The target is the toxin CcdB from Burkholderiales.

Target sequence: MARFDLYLNPNEDSRNSTPYVVDVQSDHVGSLPTRVVIPLRRSNLLGYTGAPSDLLPSFVIDGEDCFLDTPAMAAVPAGVLGKRIGSLGEFRGLIADARDRLFGGY

Starting antibody Fv, with heavy and light chains each numbered sequentially: VH: EVQLQESGPGLVKPSETLSLTCTVSGFSDDGHATSWVRQPPGKGLEWLGVMSLSGYESYNSVFKSRLTISKDNSKNQVSLKLSSVTAADTAVYYCARRPLIDSHGYYWGQGTLVTVSS VL: DIVLTQSPDSLAVSLGERATINCRASESLGQGRIIYLHWFQQKPGQPPKLLIYRASYRASGIPDRFSGSGSRTDFTLTISSLQAEDVAVYYCHQIRRSPYTFGGGTKVEIK

This is the structural model for those sequences.
């Protein structure tokens, strides 16, 4: 598993609203028992007007309109992540900007 | 090499149900999301719908009342059913794997002609 | 639904000359720095082939005479020097919002 790898949400109960998670943990610490992931939520759950902000970038993933819910990042055990289904590595700059926005990198 | 193949009857009678299957073969670690697209003879492409890996379904609103997409993960198959067909449903039917956000690949089957005729 | 309107419906261009195809969307196809519009080329008897993705990036193996530009609702596909093998129908396709849609197509022919 590598940074920006994409997975189905391991919690089946929330998969309807949150179909995916993305691994945002540095590859330099890849041997840890956990991975920091950010959930990707279906965009029909977005509760504000206009285009998603630089904090909550939008993606079309696997036929689904999704947004990166950057404030909801969390650690999960590495063993609960299933098979990798893709990567957001091409969009590392957008994800980094969202992280910086969250943590005061304005 | 990833390949998609449409299969099903080439001739369907009016008022019956058109049924097609898309089988994905070749190596793929990311599973598959299958879109169905059709093209009436001499006309443009019409997007019909998608079945994603997560089970998300979306359909073209024109066809939504007649259209069902389903999947069988054990066989790497996605199926299309279009009910109550008429001659206007005569088209080449394609299955396609739409780009994932991280993928530049867009894989199309060769297409299968379905003719609606009595 | 997002409607894509292509113009012209058909285009006749001399070999070596520029061909320009337009696609207008009923809503913005951009989100941040991502543009959710693709261009496909379809030759007779063949499935469509990805030509340009995200408005301006050439797909693998596509010659550099093909370029795309545009933002928000107005997009252009340009063939800078038309070759005989470029005779095809060209489609824009949006994946910004489901249901995803195609433009009506532009047939490019040699004048």
């Amino acid at each position: 598993m590598a940074r920006f790898d994409l997975y189905l949400n391991p919690n089946e109960d929330s998969r309807n609203s949150t179909p995916y998670v993305v691994d945002v943990q540095s590859d330099h610490v890849g041997s840890l028992p956990t991975r920091v992931v950010i959930p990707l939520r279906r965009s029909n759950l977005l509760g504000y007007t206009g285009a998603p902000s630089d904090l909550l970038p939008s993606f079309v993933i696997d036929g689904e309109d999704c947004f990166l819910d950057t404030p909801a990042m969390a650690a999960v055990p590495a063993g609960v992540l299933g098979k990798r289904i893709g990567s957001l590595g091409e969009f590392r700059g957008l994800i980094a900007d969202a992280r910086d926005r969250l943590f005061g990198g304005y | 090499e990833v390949q998609l193949q449409e299969s099903g009857p080439g001739l369907v009678k009016p008022s019956e149900t058109l049924s097609l299957t898309c089988t994905v073969s070749g190596f793929s670690d990311d599973g598959h999301a299958t879109s169905w697209v059709r093209q009436p003879p001499g006309k443009g492409l019409e997007w019909l719908g998608v079945m994603s890996l997560s089970g998300y379904e979306s359909y073209n609103s024109v066809f939504k009342s007649r259209l069902t997409i389903s999947k069988d993960n054990s066989k790497n198959q996605v199926s299309l059913k279009l009910s109550s067909v008429t001659a206007a449903d005569t088209a080449v039917y394609y299955c396609a794997r739409r780009p994932l956000i991280d993928s530049h690949g867009y894989y199309w089957g060769q297409g299968t002609l379905v003719t609606v005729s009595s | 639904d997002i409607v894509l309107t292509q113009s012209p419906d058909s285009l006749a261009v001399s070999l070596g000359e520029r061909a320009t195809i337009n696609c207008r969307a009923s809503e913005s196809l951009g989100q941040g720095r991502i543009i959710y519009l693709h261009w496909f080329q379809q030759k007779p008897g063949q499935p469509p082939k990805l030509l340009i993705y995200r408005a301006s990036y050439r797909a693998s193996g596509i010659p550099d005479r093909f370029s795309g530009s545009g933002s928000r609702t107005d997009f252009t596909l340009t063939i800078s020097s038309l070759q005989a093998e470029d005779v095809a129908v060209y489609y824009c396709h949006q994946i910004r919002r489901s249901p995803y849609t195609f433009g009506g197509g532009t047939k490019v022919e040699i004048k």

Every structure here is computed, and every effect reflects a model's assessment of the interface rather than a measurement.

The first step pairs heavy S28T with heavy S54Q. Heavy Ser28 has no lasting contact, while heavy Ser54 hydrogen bonds to target Glu64. Predicted binding drops. The model cannot place the variant reliably, though glutamine may be too long to reproduce serine's bond.

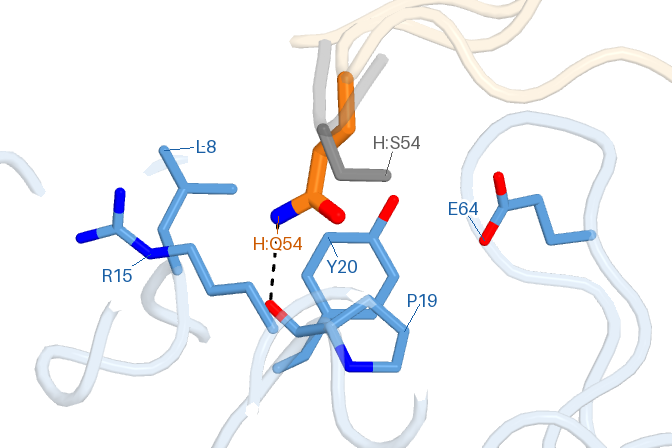
Heavy S54Q near target Tyr20 and Glu64, with the old side chain gray, the new one orange and the target blue. These views use one predicted model apiece and draw its polar contacts as dashes; the discussion ignores those that don't recur across predictions.

Next come heavy D30N and light R33W. Heavy Asp30 grazes target Arg84 and Ile85, and light Arg33 lies against target Leu94 while pairing with Asp97. The modelled grip loosens. No dependable structure emerges, but both substitutions remove a charge near an opposite one, which could be costly.

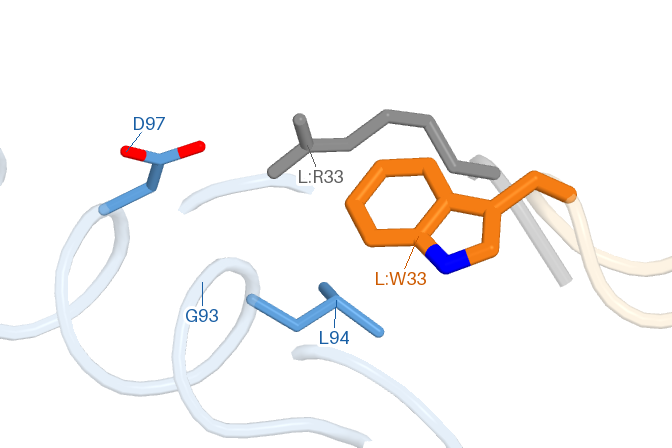
Light R33W beside target Leu94 and Asp97.

Heavy S28R and D102N alter a serine with no regular partner and an aspartate that hydrogen bonds to the backbone of target Ser87. By prediction, the pair compromises binding. The variant's position is uncertain, leaving the cause open.

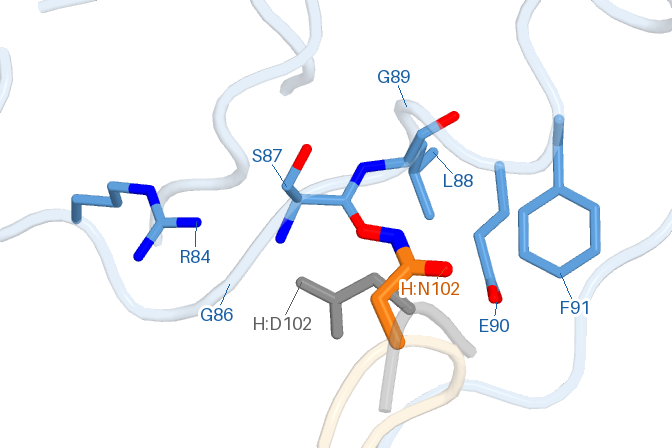
Heavy D102N near target Ser87, Leu88 and Glu90.

Heavy I101V arrives with light S98D. Heavy Ile101 rests on target Phe59, Leu88 and Phe91, and light Ser98 makes a backbone hydrogen bond with target Asp65. The predicted outcome is a loss of affinity, with no clear binding mode. Valine may underfill the hydrophobic patch, or the new aspartate may repel Asp65.

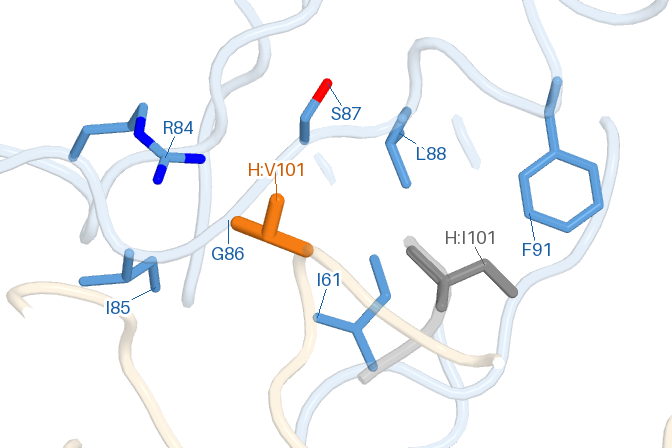
Heavy I101V, overlaid on the parent's pose, near target Leu88 and Phe91.

Heavy A33S and S52R change two residues touching target Asp62, with heavy Ser52 also meeting Glu64. They leave predicted binding about where it was. Heavy Ser33 now hydrogen bonds to Asp62, and heavy Arg52 bonds to its backbone and forms a salt bridge with Glu64. The cost of stripping water from these polar groups may offset the new bonds. The starting design remains the parent.

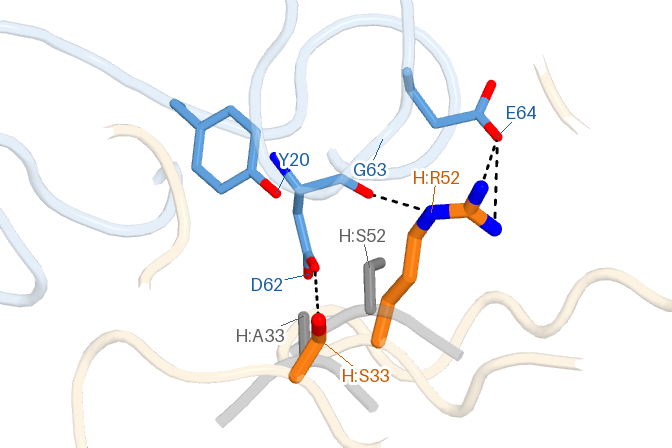
Heavy S52R and A33S around target Asp62 and Glu64.

The next step combines heavy R98G and light Q31H. Heavy Arg98 only brushes target Asp62 and Gly63, while light Gln31 sits against target Ser58. Modelled recognition is better, and this becomes the parent. Light His31 hydrogen bonds to Ser58 and reaches target Ser53. Heavy Gly98 makes no lasting contact, but losing a long side chain may let its loop, CDR-H3, settle differently. Either substitution could be responsible.

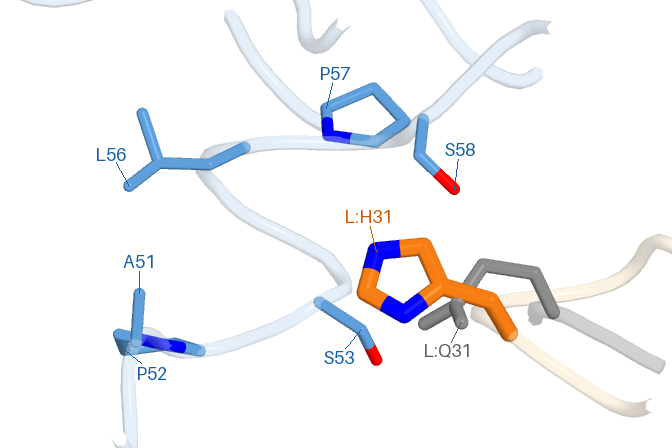
Light Q31H beside target Ser53 and Ser58.

Heavy G98R restores the arginine in place of that glycine, and light G32N replaces a glycine that skims target Ser53. Binding falls in the model. Heavy Arg98 forms a salt bridge with target Asp62, and light Asn32 bonds to the target's Ser58 backbone and touches Leu94. However, backbone hydrogen bonds from heavy His32 to Asp62 and from light Ser98 to target Asp65 disappear, perhaps outweighing the gains.

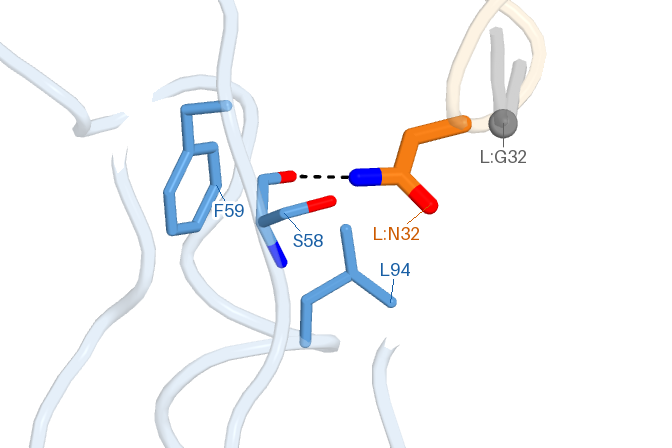
Light G32N near target Ser58, Phe59 and Leu94, with the parent overlaid on the new pose.

Heavy S54V, light R33H and light Y36E go in together. Heavy Ser54 contacts target Tyr20 and Glu64, light Arg33 contacts Leu94 and Asp97, and light Tyr36 bonds to the Ser58 backbone and covers Val60. The predicted grip loosens sharply, and no trustworthy structure results. Lost polar bonds are plausible causes, as is a charge placed against hydrophobic Val60.

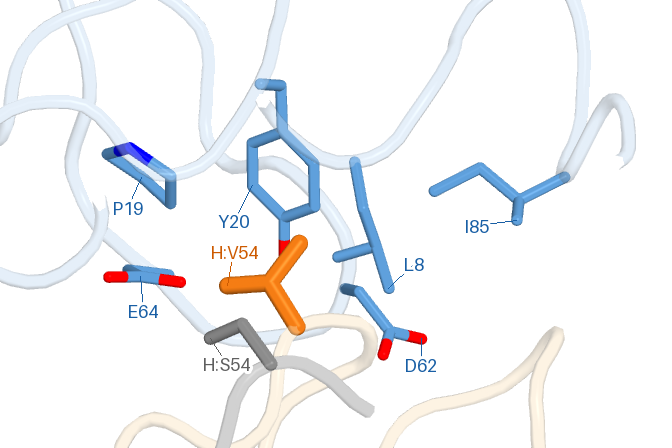
Heavy S54V, overlaid on the parent's pose, near target Tyr20 and Glu64.

Heavy Y56D and L100F follow. Heavy Tyr56 lies across target Arg42, Gly63 and Glu64. Heavy Leu100 nestles among target Leu6, Ile61, Asp62 and Gly86, with a backbone bond to Asp62. The pair appears to compromise modelled binding badly. The variant has no settled position, but aspartate could repel Glu64, and phenylalanine may be too bulky.

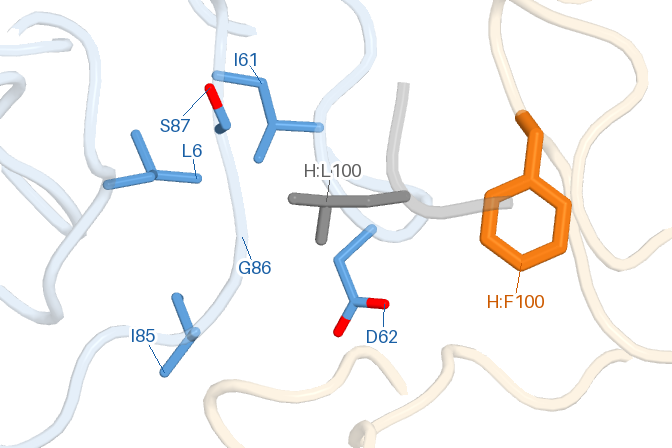
Heavy L100F, overlaid on the parent's pose, among target Leu6, Ile61 and Asp62.

Heavy I101R and D102P act further along CDR-H3. Heavy Ile101 touches target Ile61, Leu88 and Phe91, and heavy Asp102 shares a backbone hydrogen bond with target Val60. The prediction is a large loss of affinity, without a credible pose. Arginine probably suits this greasy patch poorly, and proline constrains the loop and lacks a backbone NH to donate.

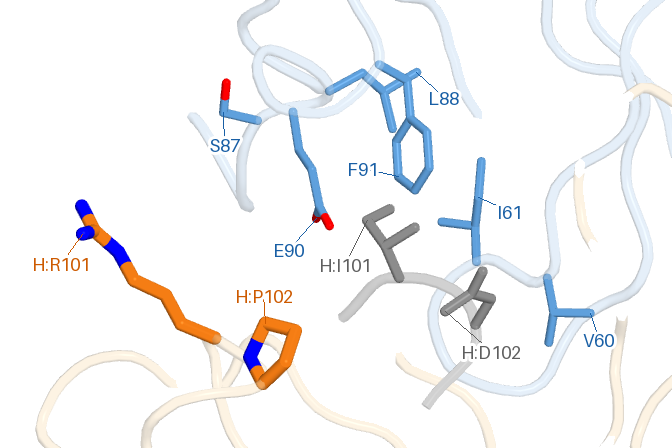
Heavy I101R and D102P, overlaid on the parent's pose, near target Val60, Leu88 and Phe91.

Heavy A33S and S52R return, now with heavy L100I. All three old residues touch target Asp62, and heavy Leu100 also meets Leu6, Ile61 and Gly86. Predicted binding shifts strongly in the variant's favor, making it the parent. The antibody repositions, with heavy Ser33 and Arg52 bonding to Asp62 and Arg52 pairing with Glu64. Heavy Ile100 keeps the backbone bond and fits against target Ile61 and Ile85. Its branched shape may help the polar pair seat, but that pair's earlier neutral result came in a different parent, so isoleucine cannot take sole credit.

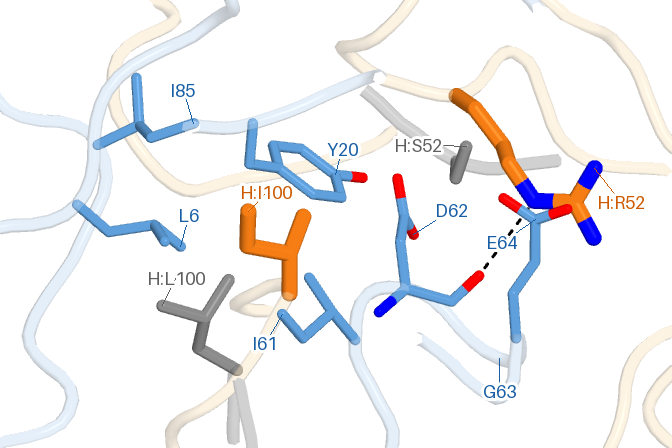
Heavy L100I and S52R near target Ile61, Asp62, Glu64 and Ile85.

The next step brings heavy S28R, heavy D30Y and light Y36Q. Heavy Ser28 grazes target Lys83, heavy Asp30 forms a salt bridge with it, and light Tyr36 covers target Val60. Computed recognition is much poorer. Heavy Arg28 finds no partner, and heavy Tyr30 merely leans on Lys83. Light Gln36 still touches Val60, but nearby light His31 loses its hold on target Ser58. That loss and the missing salt bridge may both matter.

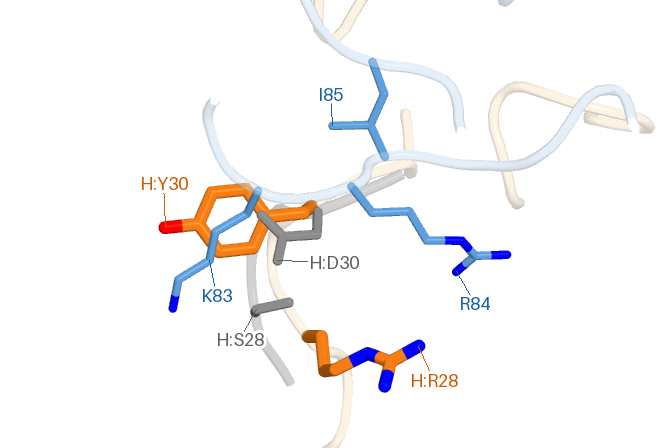
Heavy D30Y and S28R near target Lys83 and Arg84.

Light G32N is tried again, alongside light Y100F. Light Gly32 has no stable contact, while light Tyr100 touches target Gly63 and hydrogen bonds to its backbone. Predicted binding rises, and both substitutions carry forward. Light Asn32 bonds to the target's Ser58 backbone and meets Phe91 and Leu94. Light Phe100 lies against target Asp62 and Gly63, so the hydroxyl seems dispensable. Asparagine made similar contacts in the earlier, lower-ranked variant, suggesting that any benefit depends on context.

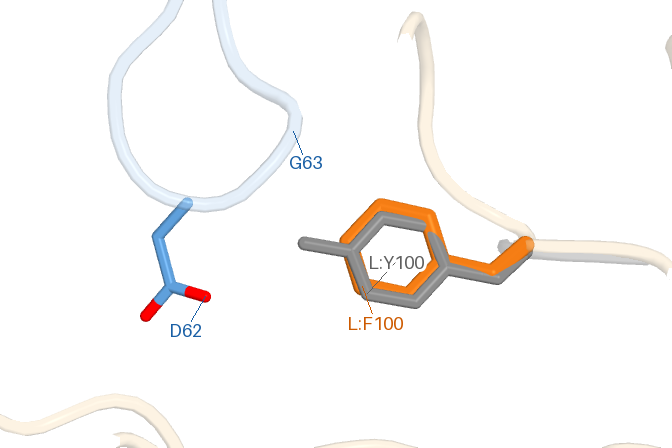
Light Y100F against target Asp62 and Gly63.

Heavy R52K and D102S replace an arginine bonded to the backbone of target Asp62 and an aspartate now close to the like charge of target Glu90. The modelled grip neither tightens nor loosens, so the parent stays. Heavy Lys52 trades the backbone bond for a salt bridge with target Glu64, and heavy Ser102 makes no lasting contact. Either positive residue may serve at heavy 52, though opposing effects could be cancelling.

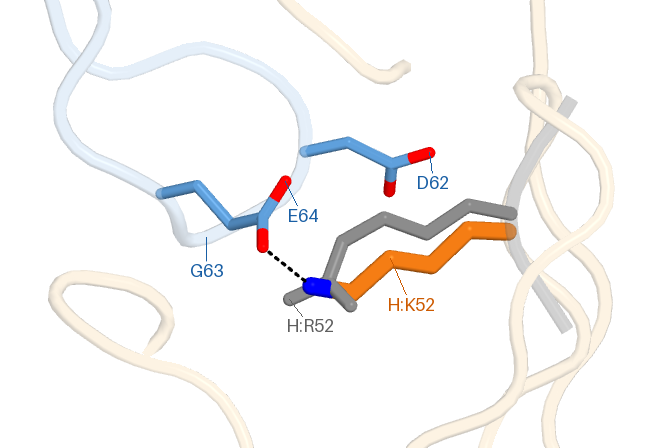
Heavy R52K beside target Asp62 and Glu64.

Heavy G31L is paired with light R54I. Heavy Gly31 just reaches target Ile85, and light Arg54 forms a salt bridge with target Glu90. By prediction, binding suffers greatly. Heavy Leu31 gains contact with Lys83 and Ile85, but light Ile54 finds no partner, and light Ser98 loses its backbone bond to target Gly63. The new packing probably cannot repay the lost polar interactions.

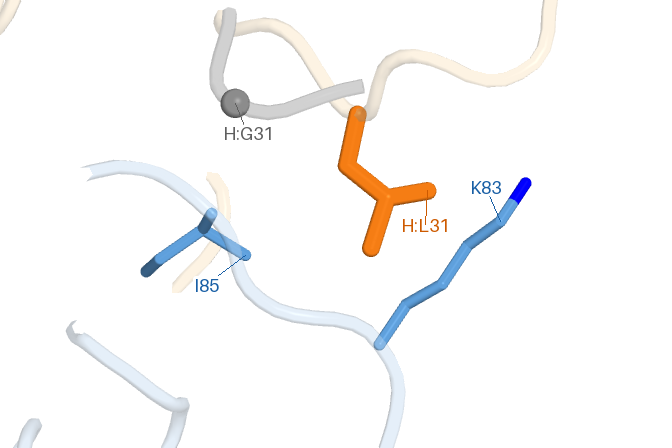
Heavy G31L against target Lys83 and Ile85.

Heavy D29N, I100L and D102S come next. Heavy Asp29 brushes target Lys83, heavy Ile100 contacts Ile61, Asp62 and Ile85, and heavy Asp102 sits near Glu90. The predicted outcome is a loss of affinity. Heavy Asn29 makes a backbone bond with target Arg84, and heavy Ser102 again has no partner. Heavy Leu100 retains Asp62 and Ile85 but loses Ile61. This hints that isoleucine fits better, although the substitution is not isolated.

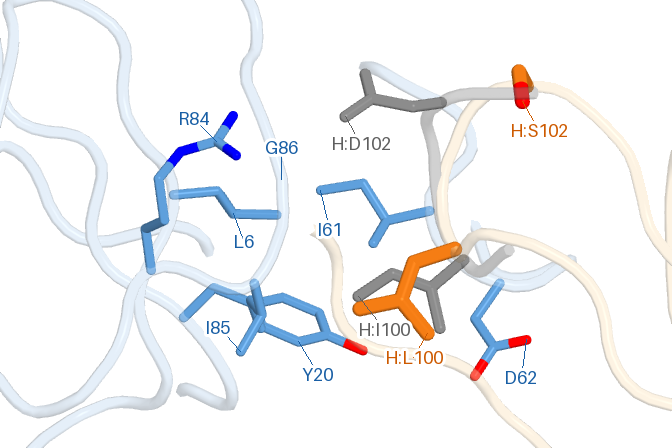
Heavy I100L and D102S near target Ile61, Asp62 and Ile85.

The best design carries heavy A33S, S52R, R98G and L100I with light Q31H, G32N and Y100F. It has a confidently modelled interface and is predicted to bind far better than the start.

Final sequence: VH: EVQLQESGPGLVKPSETLSLTCTVSGFSDDGHSTSWVRQPPGKGLEWLGVMRLSGYESYNSVFKSRLTISKDNSKNQVSLKLSSVTAADTAVYYCARGPIIDSHGYYWGQGTLVTVSS VL: DIVLTQSPDSLAVSLGERATINCRASESLGHNRIIYLHWFQQKPGQPPKLLIYRASYRASGIPDRFSGSGSRTDFTLTISSLQAEDVAVYYCHQIRRSPFTFGGGTKVEIK

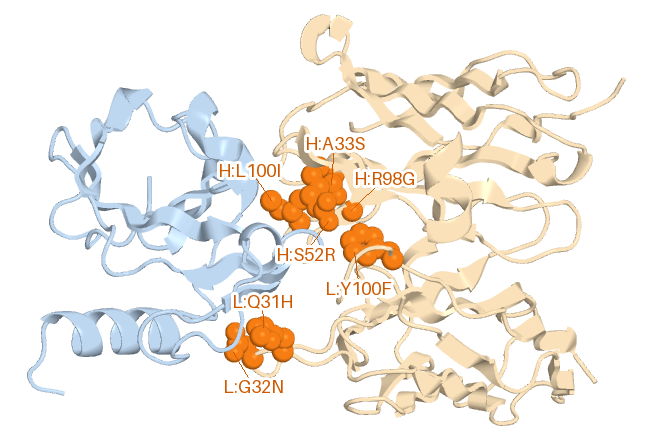
The final complex, with the target pale blue, the binder pale orange and the changed side chains as orange spheres.

The predictions favor a binder that surrounds target Asp62 with hydrogen bonds, from a small polar residue at heavy 33, arginine at heavy 52 and the backbone of heavy 100. Lysine also seems acceptable at heavy 52. Beside this polar center they favor hydrophobic side chains: heavy Ile100 on target Ile61 and Ile85, heavy Ile101 on Leu88, and light Tyr36 on Val60. Light His31 and Asn32 supply hydrogen bonds to target Ser58, light Phe100 covers Asp62 and Gly63, and heavy Tyr56 holds Arg42. Arginines at light 54 and 96 complement target Glu90 and Asp65.

The predictions disfavor variants that put charges on the hydrophobic patches, add bulk or proline at heavy 100 to 102, or give up salt bridges for packing. Since every step changes several residues, these preferences are firmer for the combinations than for any single position.